# Designing a nanobody against a bacterial DUF6795 domain

A tyrosine on a strand, with its flat ring and polar tip, marks this site on a bacterial DUF6795 domain-containing protein. Our binder is a nanobody, with variable loops CDR1, CDR2 and CDR3. Every structure here is modelled, and every verdict on binding is a prediction drawn from the modelled interface.

Target: MFSWLKKYDVHLSPAIHGMVTQDGKPVAGAEVWRELTYDTDFIDKALTGADGSFAFPPKQIRSRKPGGLAEMRTRQVVSVRYNDKQYLLWYLTTSSIQPQQAIVQKLSALHCDLNNEELEQVFPNIEKPDFPHSTFSICRWNDEPLTQRSE

Starting nanobody: QVQLQESGGGLVQAGGSLRLSCTASGRTSIVNSMGWFRQAPGKEREFVATVSWSSGSTDYADSVKGRFTISRDNAKNTVYLQMNSLKPEDTAVYYCAAGYFSIPRGPEDYKYWGQGTQVTVSS

Co-folded model of the target and the binder:
């Protein structure tokens, strides 16, 4: 294989674990969608269980795009549908093709009450401290940093 | 959190053309698709066309292929629907829609909606 044809492992998403509630009570049987975009779109779906829980496996692809000149970004979207409404659980973009510790940690424990306001939530970037992460989400984390924006 | 404002509707004779515009404001960074649906009296809201923000990919309902063109201006957060060769059957309220996913066809896949603009095609 010629070196200019090299493929890279591109991390699109870690494993995701979360719970969906409404007024603190589990929401069962709700459809959760994950869309991951780097060079193409990948969509998968899960249903919340009796306790409101849902999960997605990690996702990685092989791509030659990291060897090109154009900067590529990975887009991560998670939403839940319930009673003909969509609720945003996670929206984040990153230029990294490697797992990032803070994102892995946040996505390991999504706690999402349908009554929560969708907020831009800023959190530290361990690998690049000068470039904080942000997500748009109704989910909350107990150690959440300062929220930058609501409406 | 995302507001959509349509414009460009009106009355036009069959065979004519009309251009609809929809401008998004608010938290537009989370929008990855914008498109158009329409609803004639007594009928269900139907898909017309959509465009992806990230890829530029488009999709069209069969009934409008070759006559309608969707386009975008990312700098203005605006999508356009150029409607040519209009028929009386195109008479409807046209709704702009925006969502998080790339190019979905179902109205349930779109989170944000405009108030609609009337298009009337006279014979």
């Amino acid at each position: 294989m010629f070196s200019w044809l090299k493929k890279y492992d591109v991390h699109l998403s870690p494993a995701i674990h979360g719970m969906v509630t409404q007024d603190g009570k589990p929401v069962a049987g709700a459809e959760v969608w994950r869309e991951l975009t780097y060079d193409t779109d990948f969509i998968d779906k899960a249903l919340t269980g009796a306790d409101g829980s849902f999960a997605f496996p990690p996702k990685q692809i092989r791509s030659r795009k990291p060897g090109g000149l154009a900067e590529m970004r990975t887009r991560q979207v998670v939403s839940v549908r319930y009673n003909d409404k969509q609720y945003l659980l996670w929206y984040l973009t990153t230029s990294s093709i490697q797992p990032q510790q803070a994102i892995v940690q946040k996505l390991s424990a999504l706690h999402c009450d349908l009554n929560n306001e969708e907020l831009e939530q800023v959190f530290p970037n361990i690998e690049k401290p000068d470039f904080p992460h942000s997500t748009f989400s109704i989910c909350r984390w107990n150690d959440e940093p300062l929220t930058q924006r609501s409406e | 959190q995302v507001q959509l404002q349509e414009s460009g509707g009106g009355l036009v004779q069959a065979g004519g053309s009309l251009r609809l515009s929809c401008t998004a404001s608010g938290r537009t960074s989370i929008v990855n698709s914008m498109g158009w649906f329409r609803q004639a009296p007594g009928k269900e809201r139907e898909f017309v066309a959509t465009v992806s923000w990230s890829s530029g990919s488009t999709d069209y309902a069969d009934s409008v292929k070759g006559r309608f063109t969707i386009s975008r201006d990312n700098a203005k957060n605006t999508v356009y629907l150029q409607m040519n060769s209009l028929k009386p059957e195109d008479t409807a309220v046209y709704y702009c829609a925006a969502g998080y996913f790339s190019i979905p066809r179902g109205p349930e896949d779109y989170k944000y909606w405009g108030q609609g603009t009337q298009v009337t095609v006279s014979s």

Numbering is sequential along each chain, without an antibody scheme. Each design mutates the best binder so far, the incumbent, and is compared with it.

## 1. R27K/D109S

Q: How does R27K/D109S change predicted affinity?

A: It holds about steady. In CDR1, R27 hydrogen-bonds to the backbone of target E118 and lies against target F136; lysine instead forms a salt bridge with target E120. In CDR3, D109S gives up a salt bridge to target R81 but still hydrogen-bonds to target Q86. Gains and losses may cancel, and the starting design stays.

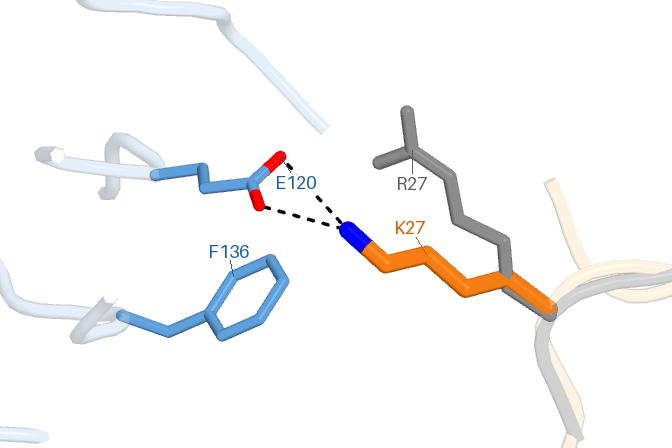
R27K near target E120 and F136, with the old side chain gray (superposed on the new pose), the new one orange and target residues blue. The close-ups each come from a single predicted structure, whose polar contacts are dashed; a bond that most other predictions lack is treated as absent in the text.

## 2. F101W

Q: Would F101W make a stronger or weaker candidate?

A: Neither; it is predicted to be about equivalent. F101 in CDR3 rests on target W33, E35, V77 and S79. Tryptophan keeps these contacts and adds packing and a hydrogen bond with target Q86. The larger ring apparently fits without helping, so phenylalanine stays.

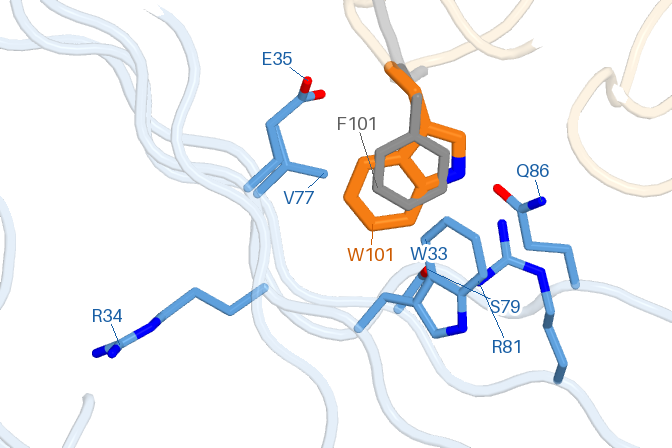
F101W with target W33, E35, V77, S79 and Q86.

## 3. Y100D

Q: Is binding tighter, looser or the same with Y100D?

A: Looser, by prediction. Y100 in CDR3 contacts target L88 and hydrogen-bonds to target E118 and, through its backbone, R75. The mutant cannot be placed reliably. Aspartate probably suffers from losing the ring and bringing negative charge near a glutamate.

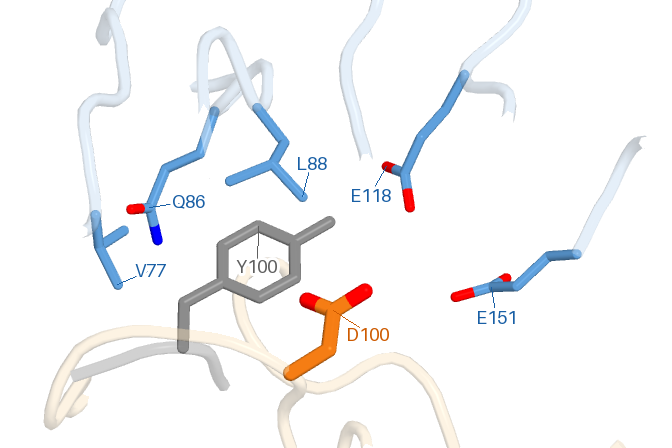
Y100D with target L88, E118 and E151.

## 4. F101V

Q: Does the binder hold on differently with F101V?

A: Yes, it is expected to lose some hold, and no dependable pose emerges. Valine is hydrophobic, but probably too short to cover the target surface around V77 and S79 as a ring does.

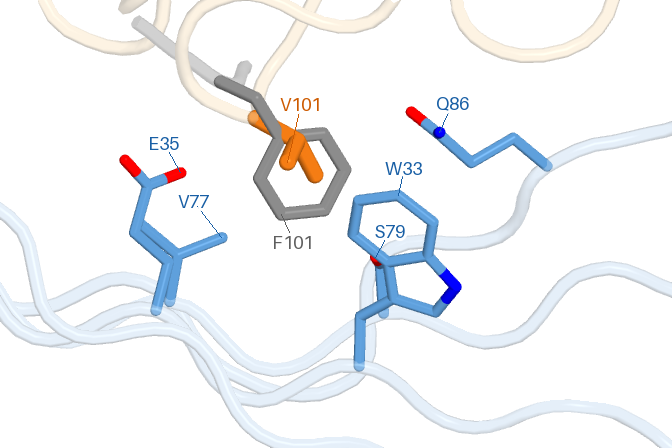
F101V with target W33, E35, V77 and S79.

## 5. S29F

Q: What does S29F do to predicted affinity?

A: It rises, giving a new incumbent. This CDR1 position keeps its backbone hydrogen bond to target Y91 and adds a ring against target F136. Binder I30, N32 and S54 gain hydrogen bonds to target R75, E35 and D41 respectively, suggesting that the ring helps seat the loops.

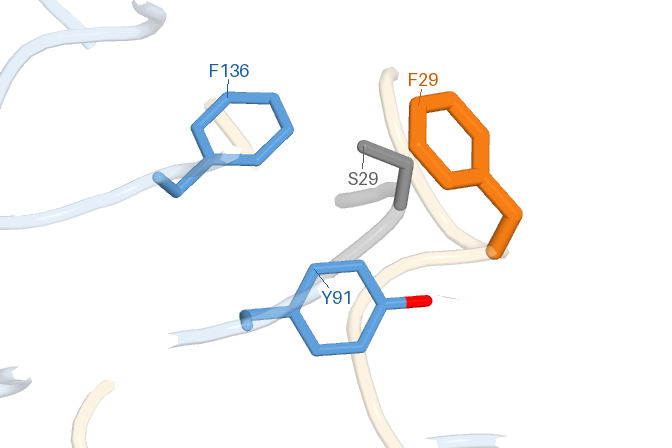
S29F with target Y91 and F136.

## 6. S57N

Q: Is the S57N variant a stronger or weaker candidate?

A: It looks equivalent in the model. Neither serine nor asparagine at this CDR2 position makes lasting contact with the target, and the incumbent stands.

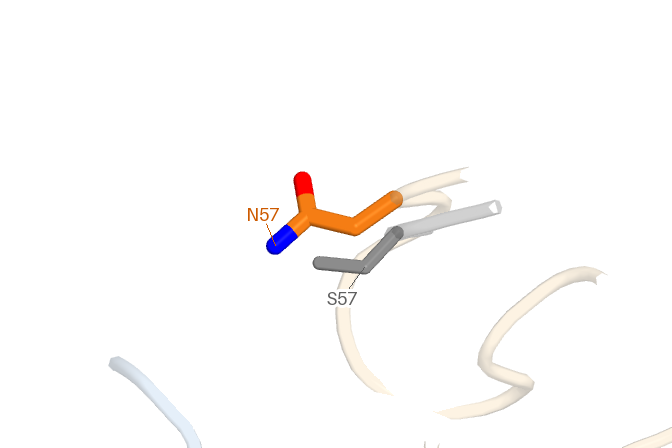
S57N, with no target residue close enough to draw.

## 7. S102K

Q: What is the verdict on S102K: tighter, looser or the same?

A: Far looser, as predicted, with no trustworthy pose. S102 in CDR3 hydrogen-bonds to target E35 and D41. Lysine might seem ideal beside two acids, but perhaps its long, charged side chain cannot be accommodated so close to them.

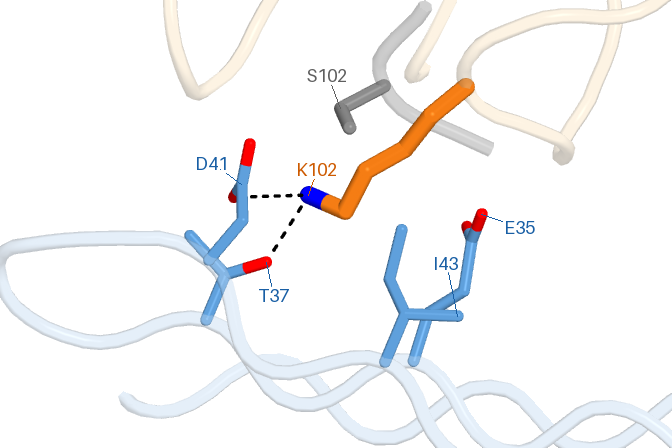
S102K with target E35, T37, D41 and I43.

## 8. F29L

Q: Does swapping in F29L alter the binder's hold?

A: Yes, the predicted hold weakens. Leucine keeps the backbone bond to target Y91 but loses the packing against F136. Binder N32 and S54 also lose their bonds to target E35 and D41. In this pose, the ring seems to support contacts beyond its own.

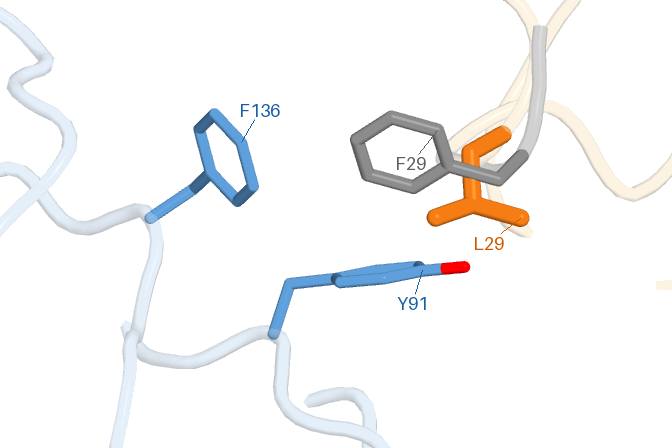
F29L with target Y91 and F136.

## 9. R27P/D109Y

Q: How does predicted affinity respond to R27P/D109Y?

A: It falls sharply, and the pose is uncertain. The mutations remove the arginine lying against target F136 and the aspartate paired with target R81. Proline may also distort CDR1, but the two effects cannot be separated.

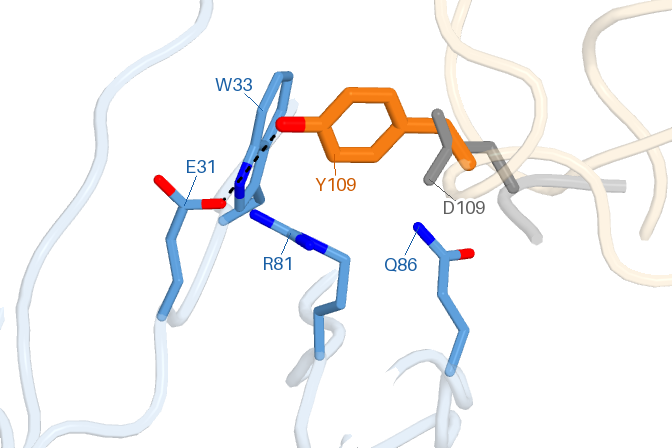
D109Y with target W33, R81 and Q86.

## 10. F29Y

Q: Would F29Y strengthen or weaken the candidate?

A: It is predicted to be much weaker, with no reliable placement. Tyrosine adds only a hydroxyl to the ring that contacts target F136. That group may lack room or a polar partner, though no contacts are available to confirm this.

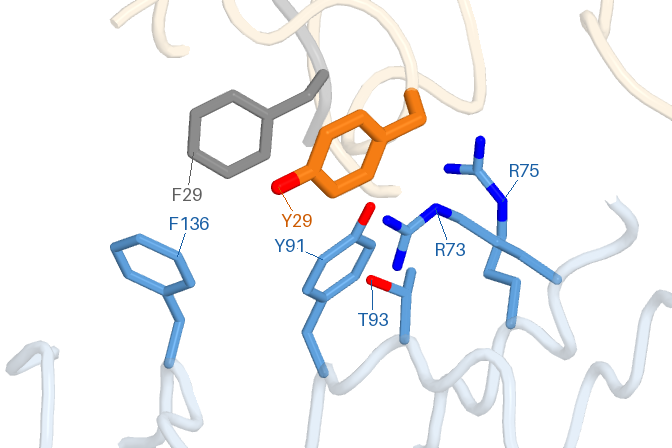
F29Y with target R73, R75, Y91, T93 and F136.

## 11. I30R

Q: Tighter, looser or the same with I30R?

A: Looser in the model. I30 in CDR1 touches target Y91 and makes a backbone bond to target R75. Arginine loses that bond but keeps Y91, reaches F136 and forms salt bridges with target E118 and E151. Meanwhile, binder R27 leaves F136. The new charge pairs apparently do not repay the disturbance.

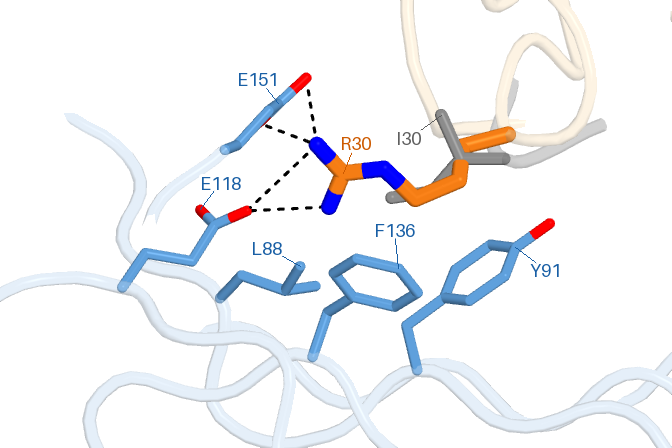
I30R with target Y91, E118, F136 and E151.

## 12. R27I/N32F/F101Y

Q: Does R27I/N32F/F101Y hold the target any differently?

A: Yes, it is expected to hold far less well, and its pose is unresolved. The mutations replace the arginine at target F136, remove the CDR1 asparagine bonded to target E35, and add a hydroxyl to the ring over target V77. None can be blamed individually.

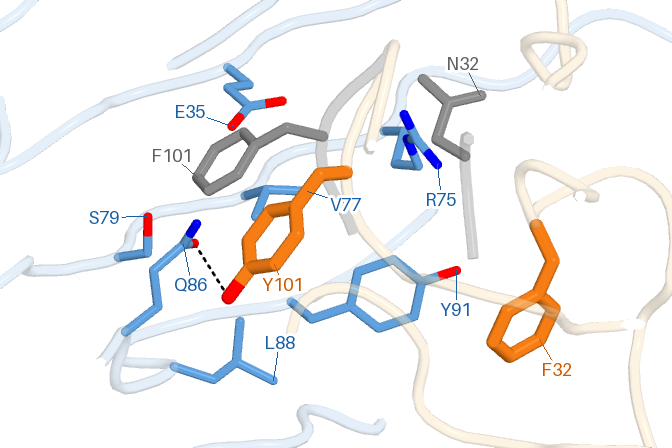
F101Y and N32F with target E35, R75, V77, S79 and Y91.

## 13. D109E

Q: What change in predicted affinity follows D109E?

A: It falls. Glutamate preserves the salt bridge to target R81 and adds contact with target W33 and hydrogen bonds to Q86. These contacts do not explain the decline.

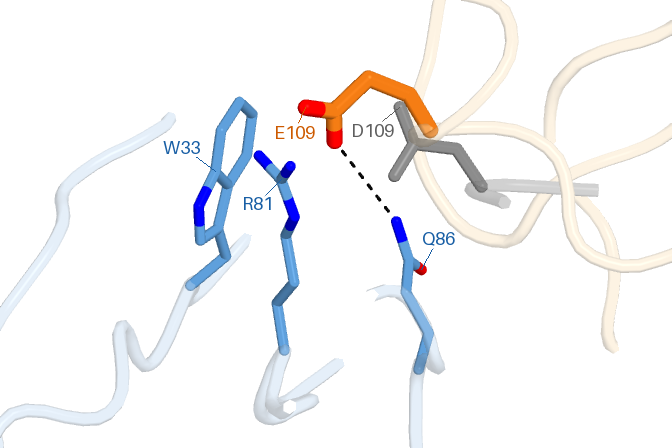
D109E with target W33, R81 and Q86.

## 14. S102L/I103Y/P104A

Q: Is S102L/I103Y/P104A a stronger or weaker candidate?

A: Much stronger, by prediction, and it becomes the incumbent. In CDR3, L102 keeps the backbone bond to target E35 and replaces serine's side-chain bonds with packing against E35 and D41. Y103 hydrogen-bonds to target D41 and rests on I43, where isoleucine made no lasting contact. Position 104 stays unengaged.

The pose also shifts. Binder I30 and N32 now meet target Y91, and V31 takes over the backbone bond to target R75, while R27 leaves target F136 and N32 loses its bond to E35. Credit belongs to the three mutations together.

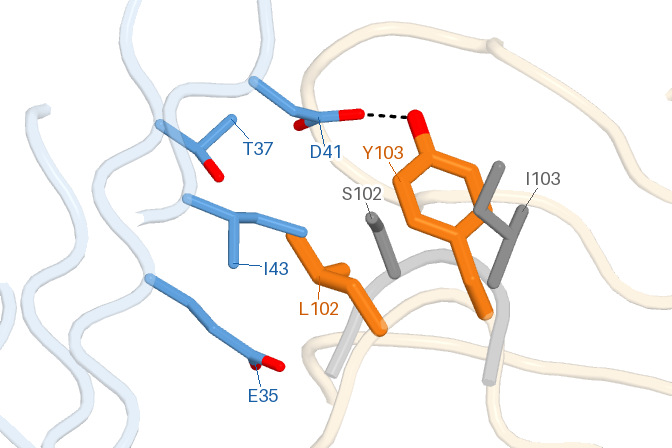
S102L and I103Y with target E35, T37, D41 and I43.

## 15. F101L

Q: Does F101L make binding tighter, looser or the same?

A: Far looser, the model predicts. F101 now covers target V77, S79, Q86 and L88, whereas leucine touches only Q86. A new bond from binder N32 to target R75 does not compensate. Together with valine and tryptophan, this suggests a need for a broad ring.

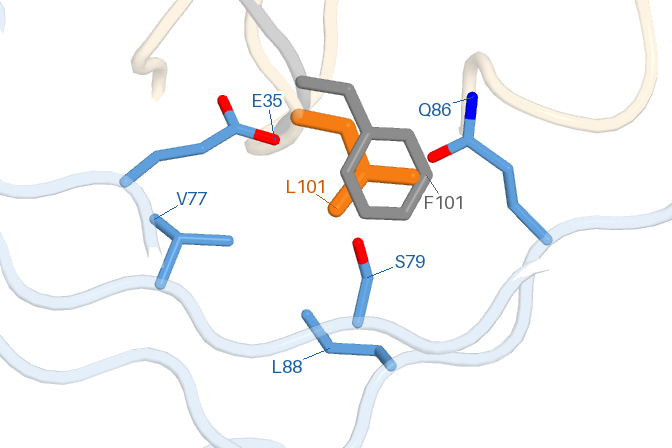
F101L with target V77, S79, Q86 and L88.

## 16. R27S

Q: If we swap in R27S, does the hold change?

A: Yes, the predicted hold weakens greatly. R27 now forms a salt bridge with target E120, and serine finds no lasting partner. Binder S54 and D109 lose bonds to target R75 and Q86, although N32 gains one to R75. A long, positive side chain seems useful here, consistent with the lysine in design 1.

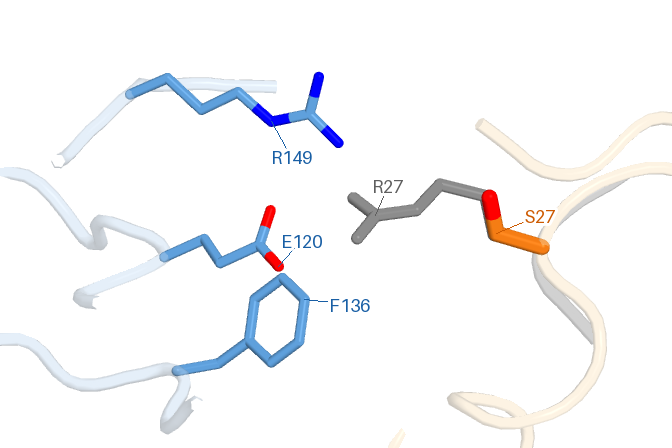
R27S with target E120, F136 and R149.

## 17. F29L/S57N

Q: Which way does F29L/S57N move predicted affinity?

A: It rises, and both mutations are carried forward. L29 keeps a backbone bond to target R75, gives up Y91 and F136, and leans on target R73. N57 hydrogen-bonds to target D41, which serine only grazed. Binder Y100 loses contact with target E118.

Neither mutation helped alone before the pose shifted. The shift may have changed their value, but this design cannot tell us which one matters.

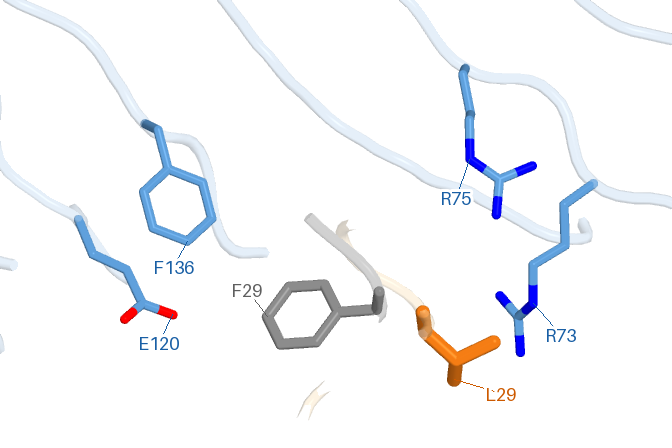
F29L with target R73, R75, E120 and F136.

## 18. S54G

Q: Would S54G give a stronger or weaker candidate?

A: Stronger, in the model, so it is kept. S54 in CDR2 contacts target T37 and hydrogen-bonds to R75; glycine only brushes the surface. Binder Y100 regains target E118. L29 moves its backbone bond from target R75 to Y91, which binder I30 releases. Removing the side chain may let the loops settle more favorably.

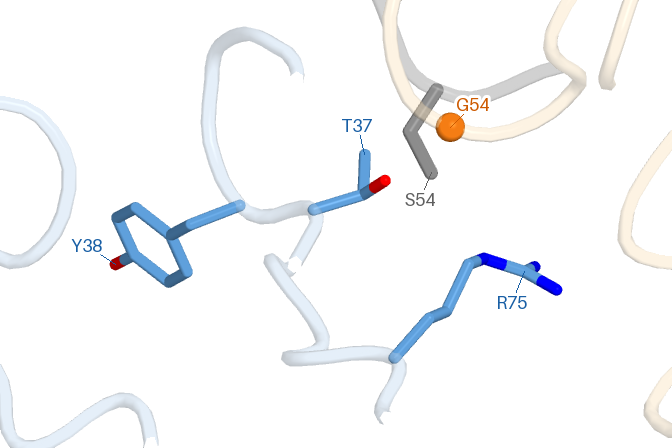
S54G with target T37, Y38 and R75.

## What this target wants

Design 18 is the best overall, with far better predicted binding than the start and a confidently modelled interface. It carries S29L/S54G/S57N/S102L/I103Y/P104A.

Final nanobody: QVQLQESGGGLVQAGGSLRLSCTASGRTLIVNSMGWFRQAPGKEREFVATVSWGSGNTDYADSVKGRFTISRDNAKNTVYLQMNSLKPEDTAVYYCAAGYFLYARGPEDYKYWGQGTQVTVSS

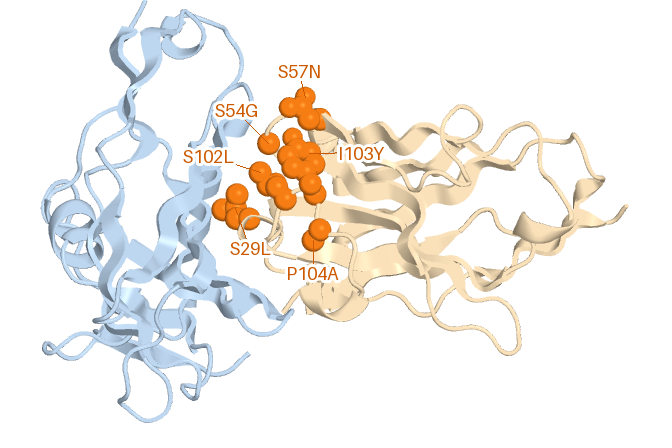
The final complex, with the target pale blue, the binder pale orange and side chains that differ from the start as orange spheres.

The predictions favor two aromatic anchors in CDR3: Y100 against target L88, Y91, E118 and F136, and F101 over target V77, S79, Q86 and L88. They also favor L102, Y103 and A104 as a set, with the first two covering target E35, D41 and I43.

In CDR1, they favor a long, positive residue at 27, facing target E120. Binder L29 and V31 make backbone bonds to target Y91 and R75, while I30 covers F136. The preferred hydrophobic side chain at 29 appears to depend on the pose and accompanying mutations. In CDR2, glycine is favored at 54, with polar S52, S55 and N57 bonding to target D41.

The predictions argue against aspartate at 100, valine or leucine at 101, lysine at 102, serine at 27 and tyrosine at 29. They also disfavor arginine at 30 and glutamate at 109, even though both add contacts.